Side-chain swaps in a minibinder against a Bradyrhizobium ottawaense DNA helicase

Target helicase (possibly a single domain of it): MAFYVIQQTTDLFGPDFPDFKRVEVGLSASQKALAAPPVIVECNEEAKSFGRFLVKTVQKLRAKNIRQIAVVCHGETYWEDLRSEFVASQLPLHVLTQRGERLAPDQPLVVLSRPNFIGGQEFDAVVLVGLEQGLVPPRIVDNPALAAAIEQQVLREMYLSITRARTRLIVAINQGAMPNNIIEGARAQSLISSGTIA

Starting minibinder, 77 residues: DRRIKFKMSQVMYSIYMIIQTFDRLEKRLERIFRNGGRISKDDFERLKEDINDLIFYQDQLVEKIFELLELIREINQ

Backbone model:
């Protein structure tokens, strides 16, 4: 996933523009036992809301002994609903509101964040939210320069979010929504697949 | 020049996000006003988040403008 996003940035903007660095993650034997391939999970009609679906998704990960989980909300569409549902949950929640916050590395933790605050942190699992067509990147009418600028930033934010994951990457898609073109491209190359939490 | 275009796009994005963040803040204040002007603890925390987002994008805008100006200075030497 991370190298795919680097390649998309290079293809669109050339090799001189991405400010990416390679991230290498060493896994312990216990972390390797928790690892699974990247997956797209789709909200169904049984969930009362997308926010509740995300809370249940995190609960499933915790039931599998995934201790440190980040939920990264891309764009603005789902932030308020996710924040409300996660605050109302009984999860050990921390909402990131600024860069450089210190987190307790040895305790179970659920972090809710926007992409710009997640840098410098690493998590056992990362759940990506809002990477849907028409939402991220947003549709921009009659301003191709702005549209390109937003698309470039979306690629950078996706790279930062994806590289926070040690063992699992989950992309959550709301009922009736389509993944954005970057996620669909990765699925077409078998880098991520639709499924359930293993 | 590709480097100038890239820095310009980062400036444009920062401006766009500042405008979006102000719109979100305005809508939250309007919701608070409709609820009788009472600010709950949750409302206060959400307002702080909006302000922190604004500070972040403002700092980013200033940073990208200075980087752009430095790049222009380097090219003209």
């Amino acid at each position: 996933m991370a190298f795919y996003v680097i390649q998309q940035t290079t293809d669109l903007f050339g090799p001189d523009f991405p400010d990416f660095k390679r991230v290498e993650v060493g896994l312990s034997a216990s972390q390797k036992a928790l690892a699974a391939p990247p997956v797209i999970v789709e909200c169904n009609e049984e969930a009362k809301s997308f926010g509740r679906f995300l809370v249940k998704t995190v609960q499933k990960l915790r039931a599998k002994n995934i201790r440190q989980i980040a939920v990264v909300c891309h764009g603005e569409t789902y932030w308020e609903d996710l924040r409300s549902e996660f605050v109302a949950s009984q999860l050990p929640l921390h909402v990131l509101t600024q860069r450089g916050e210190r987190l307790a590395p040895d305790q179970p933790l659920v972090v809710l964040s926007r992409p710009n605050f997640i840098g410098g942190q690493e998590f056992d699992a990362v759940v990506l939210v809002g990477l849907e067509q028409g939402l991220v990147p947003p549709r921009i009418v009659d301003n191709p320069a702005l549209a390109a600028a937003i698309e470039q930033q979306v690629l950078r934010e996706m790279y930062l979010s994806i590289t926070r994951a040690r063992t699992r990457l989950i992309v959550a898609i709301n009922q009736g929504a389509m993944p954005n073109n970057i996620i669909e491209g990765a699925r077409a190359q078998s880098l991520i697949s639709s499924g359930t939490i293993a | 020049d590709r480097r100038i275009k890239f820095k310009m796009s980062q400036v444009m994005y920062s401006i766009y996000m500042i405008i979006q963040t102000f719109d979100r803040l305005e809508k939250r204040l309007e919701r608070i006003f409709r609820n009788g002007g009472r600010i709950s603890k949750d409302d206060f925390e959400r307002l702080k988040e909006d302000i922190n987002d604004l500070i972040f994008y403002q700092d980013q805008l200033v940073e990208k403008i200075f980087e752009l100006l430095e790049l222009i200075r380097e090219i003209n030497q």

The site had a nonpolar patch around target A145, L146, A149 and I150, bordered by Q152, Q153 and R156, and a charged region containing E76, E80, R83 and R114. In the starting design, binder helix 1 ran across the nonpolar patch and reached the two glutamates, while helix 2 lay along the charged region. All structures and binding effects here came from computation, not measurement. Every swap was made in the binder, on the current lead (the best design up to that point), and judged against it.

1. Owing to Q10E/R46L, the predicted complex strengthened greatly. Binder Q10 had only grazed target Q152, whereas E10 formed a salt bridge with target R156. On helix 2, R46 had paired with target E80 and hydrogen-bonded to S84, but sat near the like-charged R83; L46 simply rested against E80. Binder R31 also gained a bridge to E80, and binder D42 lost its bridge to R83. New charge pairing and relief of repulsion may both have helped. This variant became the current lead.

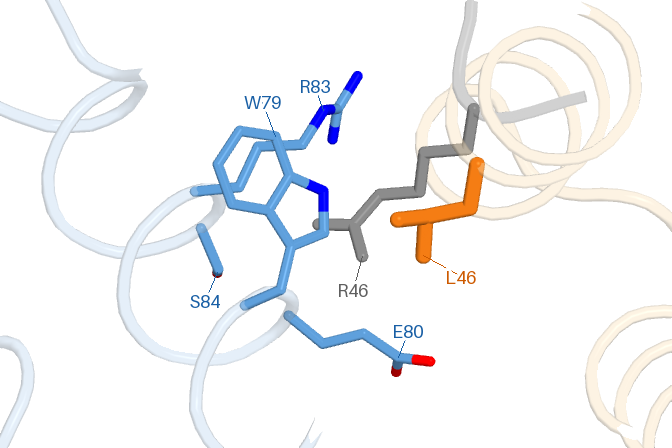
R46L beside target W79, E80, R83 and S84, with the old side chain gray, the new one orange and target residues blue. Only one of the repeated predictions is pictured each time, with dashes for its possible hydrogen bonds; the text follows the consensus of the predictions, so the two can differ.

2. When the binder underwent E49R/F56N, its complex was predicted to form far less readily. On helix 2, E49 had hydrogen-bonded to target W79 and paired with R83, while F56 had lain against target R99, N116 and F117. The variant could not be placed reliably on the target. An arginine facing R83 and the loss of an aromatic surface were both plausible causes, and neither swap was kept.

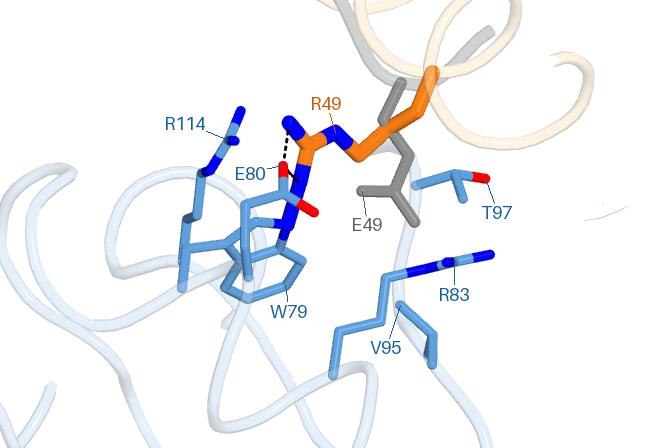
E49R among target W79, E80, R83 and R114.

3. What R24Y did, basically, was reduce predicted binding. On helix 1, R24 had formed a salt bridge with target E76, despite lying close to target R114. Tyrosine still touched E76 but offered no charge, and binder M12 lost contact with target A149. The bridge was apparently worth more than any relief from repulsion, so R24 stayed.

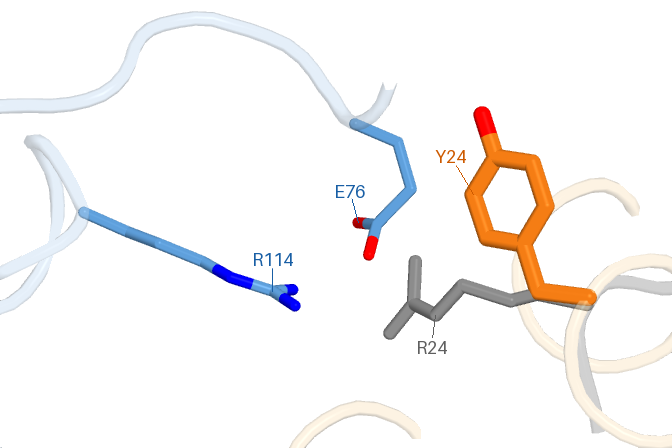
R24Y with target E76 and R114.

4. Checked in silico, Y13H/R31P looked like a major downgrade. Binder Y13 had sat against target I150 and Q153 and hydrogen-bonded to E157, and binder R31 had paired with target E80. No dependable bound structure emerged. Histidine offers less nonpolar surface, and proline both removes the charge and can distort helix 1, so either swap could have been responsible. Both were dropped.

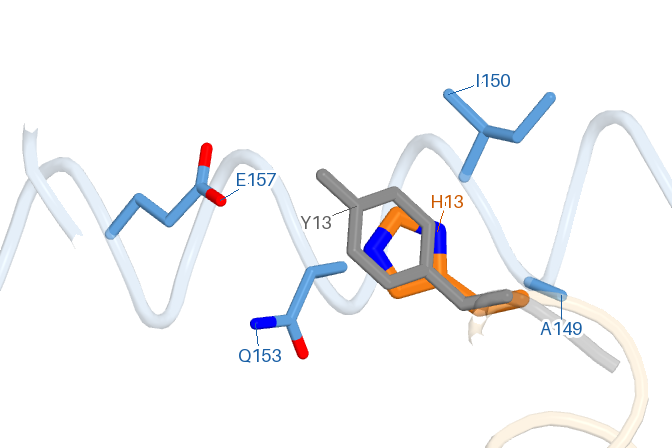
Y13H near target A149, I150, Q153 and E157.

5. Given M12S/R28N, the binder was expected to bind the target far worse. On helix 1, M12 had covered target A145, L146 and A149, and R28 had bridged to target E80. The new arrangement was too uncertain to read contacts from. Two shorter, neutral polar side chains probably gave up a hydrophobic anchor and a charge pair together, and the current lead stood.

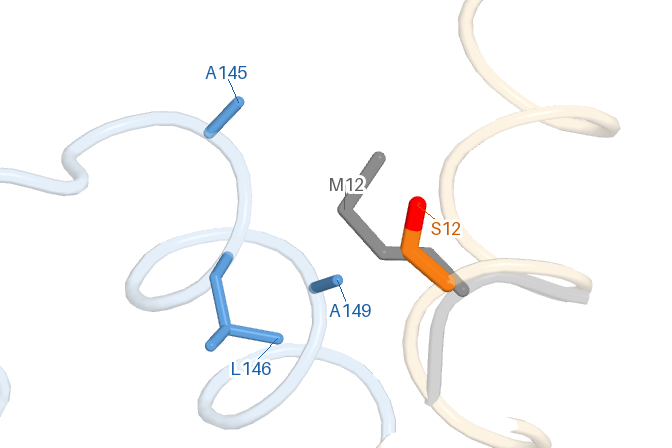
M12S against target A145, L146 and A149.

6. Under S9N, modelled binding to the target was better. In the current lead, S9 on helix 1 had touched target A149. Asparagine kept that contact and also reached target Q152, lying against it and forming a hydrogen bond, while binder F6 gained a backbone hydrogen bond to the same glutamine. The longer amide seemed well suited to this polar rim, and N9 was carried forward.

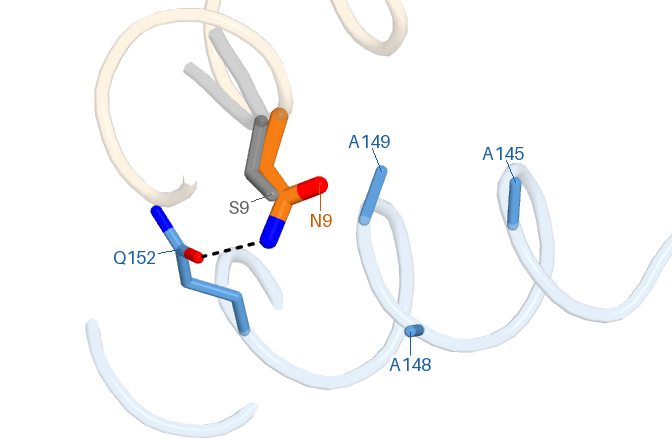
S9N alongside target A145, A148, A149 and Q152.

7. Owing to F6I/D42I, the computed complex strengthened. On helix 1, I6 kept the backbone hydrogen bond to target Q152 but gave up the phenylalanine's packing against target F13, F17 and Q152. On helix 2, position 42 went from brushing target R83 to brushing S84, and binder D43 ended up near the like-charged target E80. These contacts did not explain the gain. Both swaps joined the current lead.

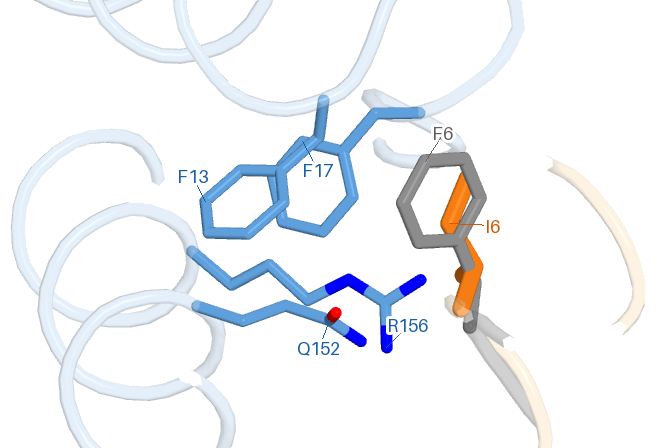
F6I with target F13, F17, Q152 and R156.

8. Once the binder underwent I6R/E45D, its complex was expected to form much less readily. Binder R6 kept the backbone bond to target Q152, touched D16 and F17, and hydrogen-bonded to the D16 backbone. On helix 2, E45 had formed a salt bridge with target R83, which D45 hardly reached. That loss, or the cost of placing a positive charge in the neighbourhood of target R156, might have outweighed the added contacts. The variant was set aside.

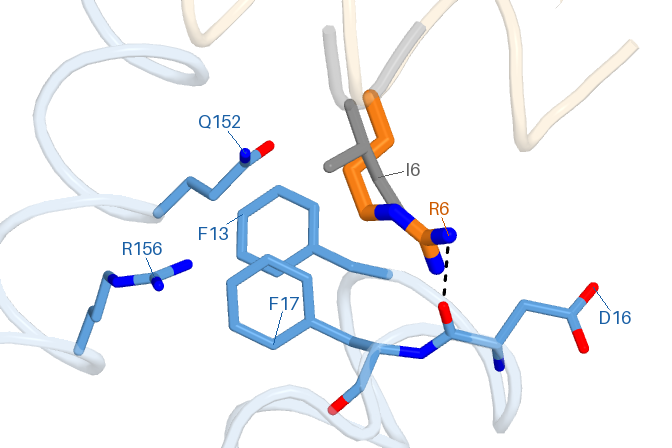
I6R among target F13, D16, F17, Q152 and R156.

9. What E10D did, basically, was leave predicted binding about as it was. The shorter acid on helix 1 preserved the salt bridge with target R156 and added a hydrogen bond to Q152. Charge appeared to matter more than length here, and the current lead retained E10.

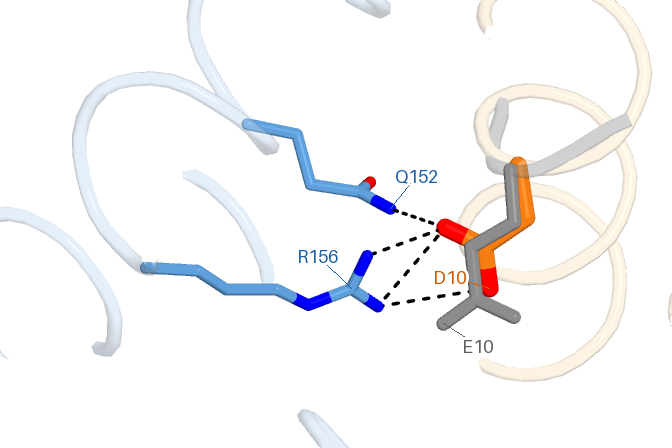
E10D beside target Q152 and R156.

10. Checked in silico, N9L/E49D looked like a downgrade. Binder L9 lay against target A148, A149 and Q152, but could not make the asparagine's hydrogen bond to Q152. Binder D49 kept the links to target W79 and R83, and helix 2 picked up contacts with target R83, T97 and R114. The missing hydrogen bond was the likelier cause, though this pair alone could not establish it. Neither swap was adopted.

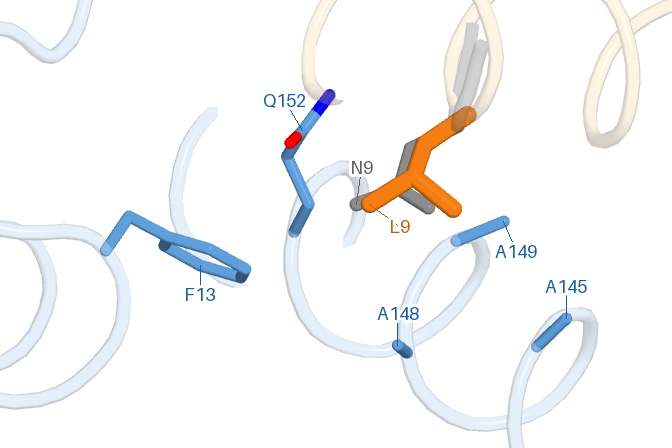
N9L near target A145, A148, A149 and Q152.

11. Given E49D/L69Q, the binder was predicted to bind much as before. Binder D49 again hydrogen-bonded to target W79 and paired with R83, while position 69, further along helix 2, had no consistent target contact with either side chain. A few contacts shifted elsewhere, including binder F56 meeting target F117 and binder K64 approaching target R156. The preserved interactions probably accounted for the tolerance, and the current lead was unchanged.

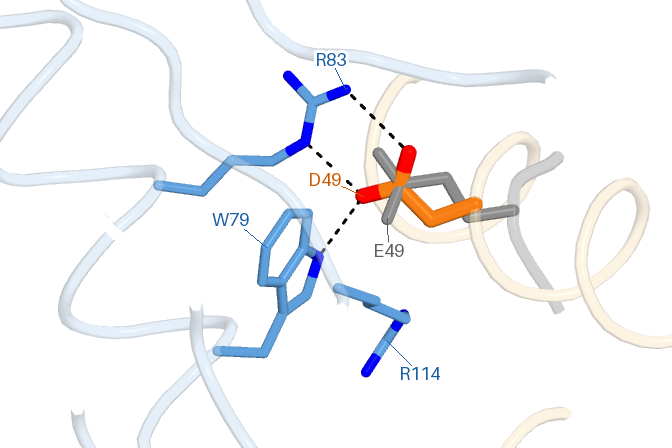
E49D with target W79, R83 and R114.

12. Under Y16M/E45D, computed binding was far worse. Y16 on helix 1 had covered target L146 and I150, and E45 on helix 2 had bridged to target R83. No trustworthy placement was found for the variant. Flexible methionine may have been a poor substitute for a broad ring, with the shorter acid possibly contributing. Both swaps were discarded.

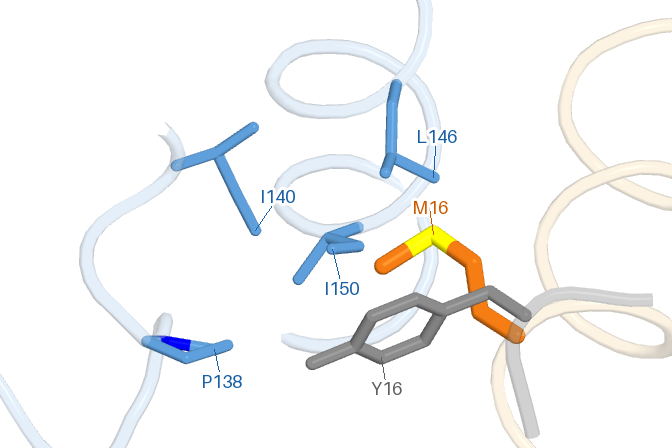
Y16M, laid onto the earlier design's pose, near target P138, I140, L146 and I150.

13. After the binder underwent Y13L/Q20K, its modelled complex formed far less readily. On helix 1, L13 still touched target I150 and Q153, and position 20 only skimmed target E76 before and after. Binder Y16 gained contact with target I140, but binder I6 and N9 both lost their hydrogen bonds to target Q152. Removing the ring may have altered how the helix sat, although an effect of K20 could not be excluded. The current lead held.

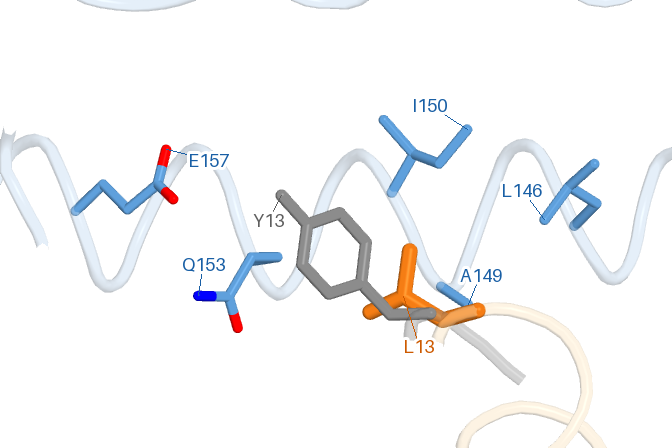
Y13L among target L146, A149, I150, Q153 and E157.

14. What E45D/D53G did, basically, was leave computed binding roughly level. This time binder D45 kept the salt bridge to target R83, while G53, also on helix 2, gave up the bridge to target R114. That bridge therefore seemed dispensable. The result also pointed to I6R and Y16M as the main liabilities in variants 8 and 12, although E45D had not been tested alone. Neither swap was carried forward.

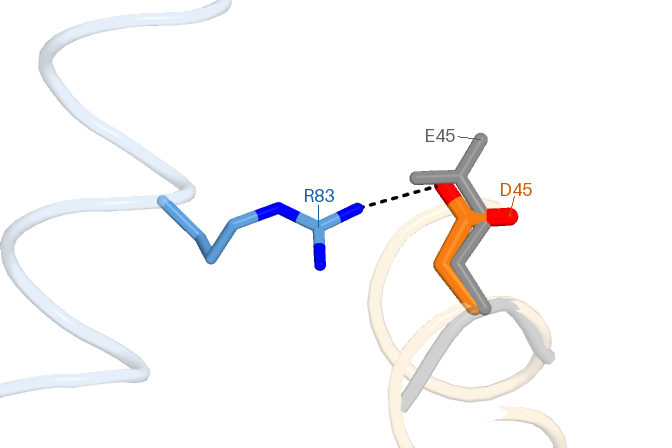
E45D facing target R83.

15. Checked in silico, E49D alone looked like a wash. Aspartate maintained the hydrogen bond and packing with target W79 and the salt bridge with R83, so either acid appeared to serve. This strengthened the case that N9L had caused the decline in variant 10. E49 stayed.

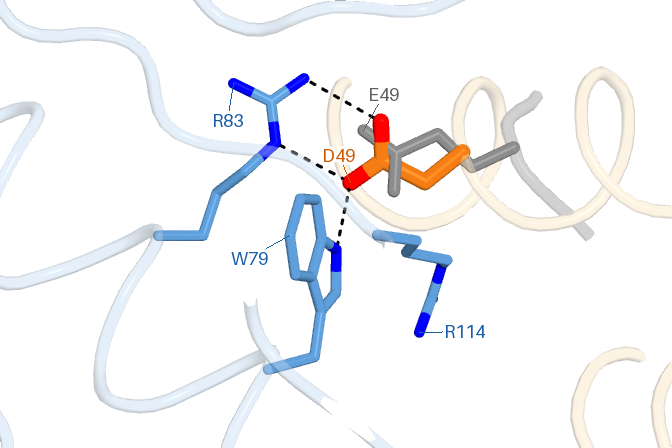
E49D next to target W79, R83 and R114.

The best design overall was variant 7, which carried F6I/S9N/Q10E/D42I/R46L. It was predicted to bind far better than the start, with a confidently modelled interface.

Final sequence: DRRIKIKMNEVMYSIYMIIQTFDRLEKRLERIFRNGGRISKIDFELLKEDINDLIFYQDQLVEKIFELLELIREINQ

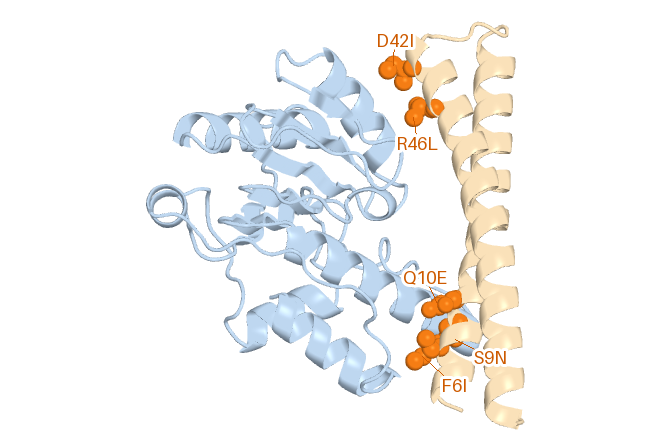
The whole final complex, with the target pale blue, the binder pale orange and side chains that differ from the start as orange spheres.

For this target, the predictions favored large side chains over the nonpolar patch, supplied by binder M12, Y13 and Y16. At its rim they favored an amide at binder position 9 for target Q152, and an acid of either length at position 10 for target R156. Across the charged region, the favored arrangement paired binder R24 with target E76, binder R28 and R31 with target E80, and acids at binder 45 and 49 with target R83. Leucine at 46 and isoleucines at 6 and 42 belonged to favorable pairs, with their separate contributions unresolved.

The predictions argued against trading the charge at binder 24 for tyrosine, and probably against leucine at 9 or arginine at 6. On the less certain evidence of paired swaps, they also discouraged replacing the binder's rings at 13, 16 and 56, shrinking M12 or R28, reversing the charge at 49, or putting proline at 31.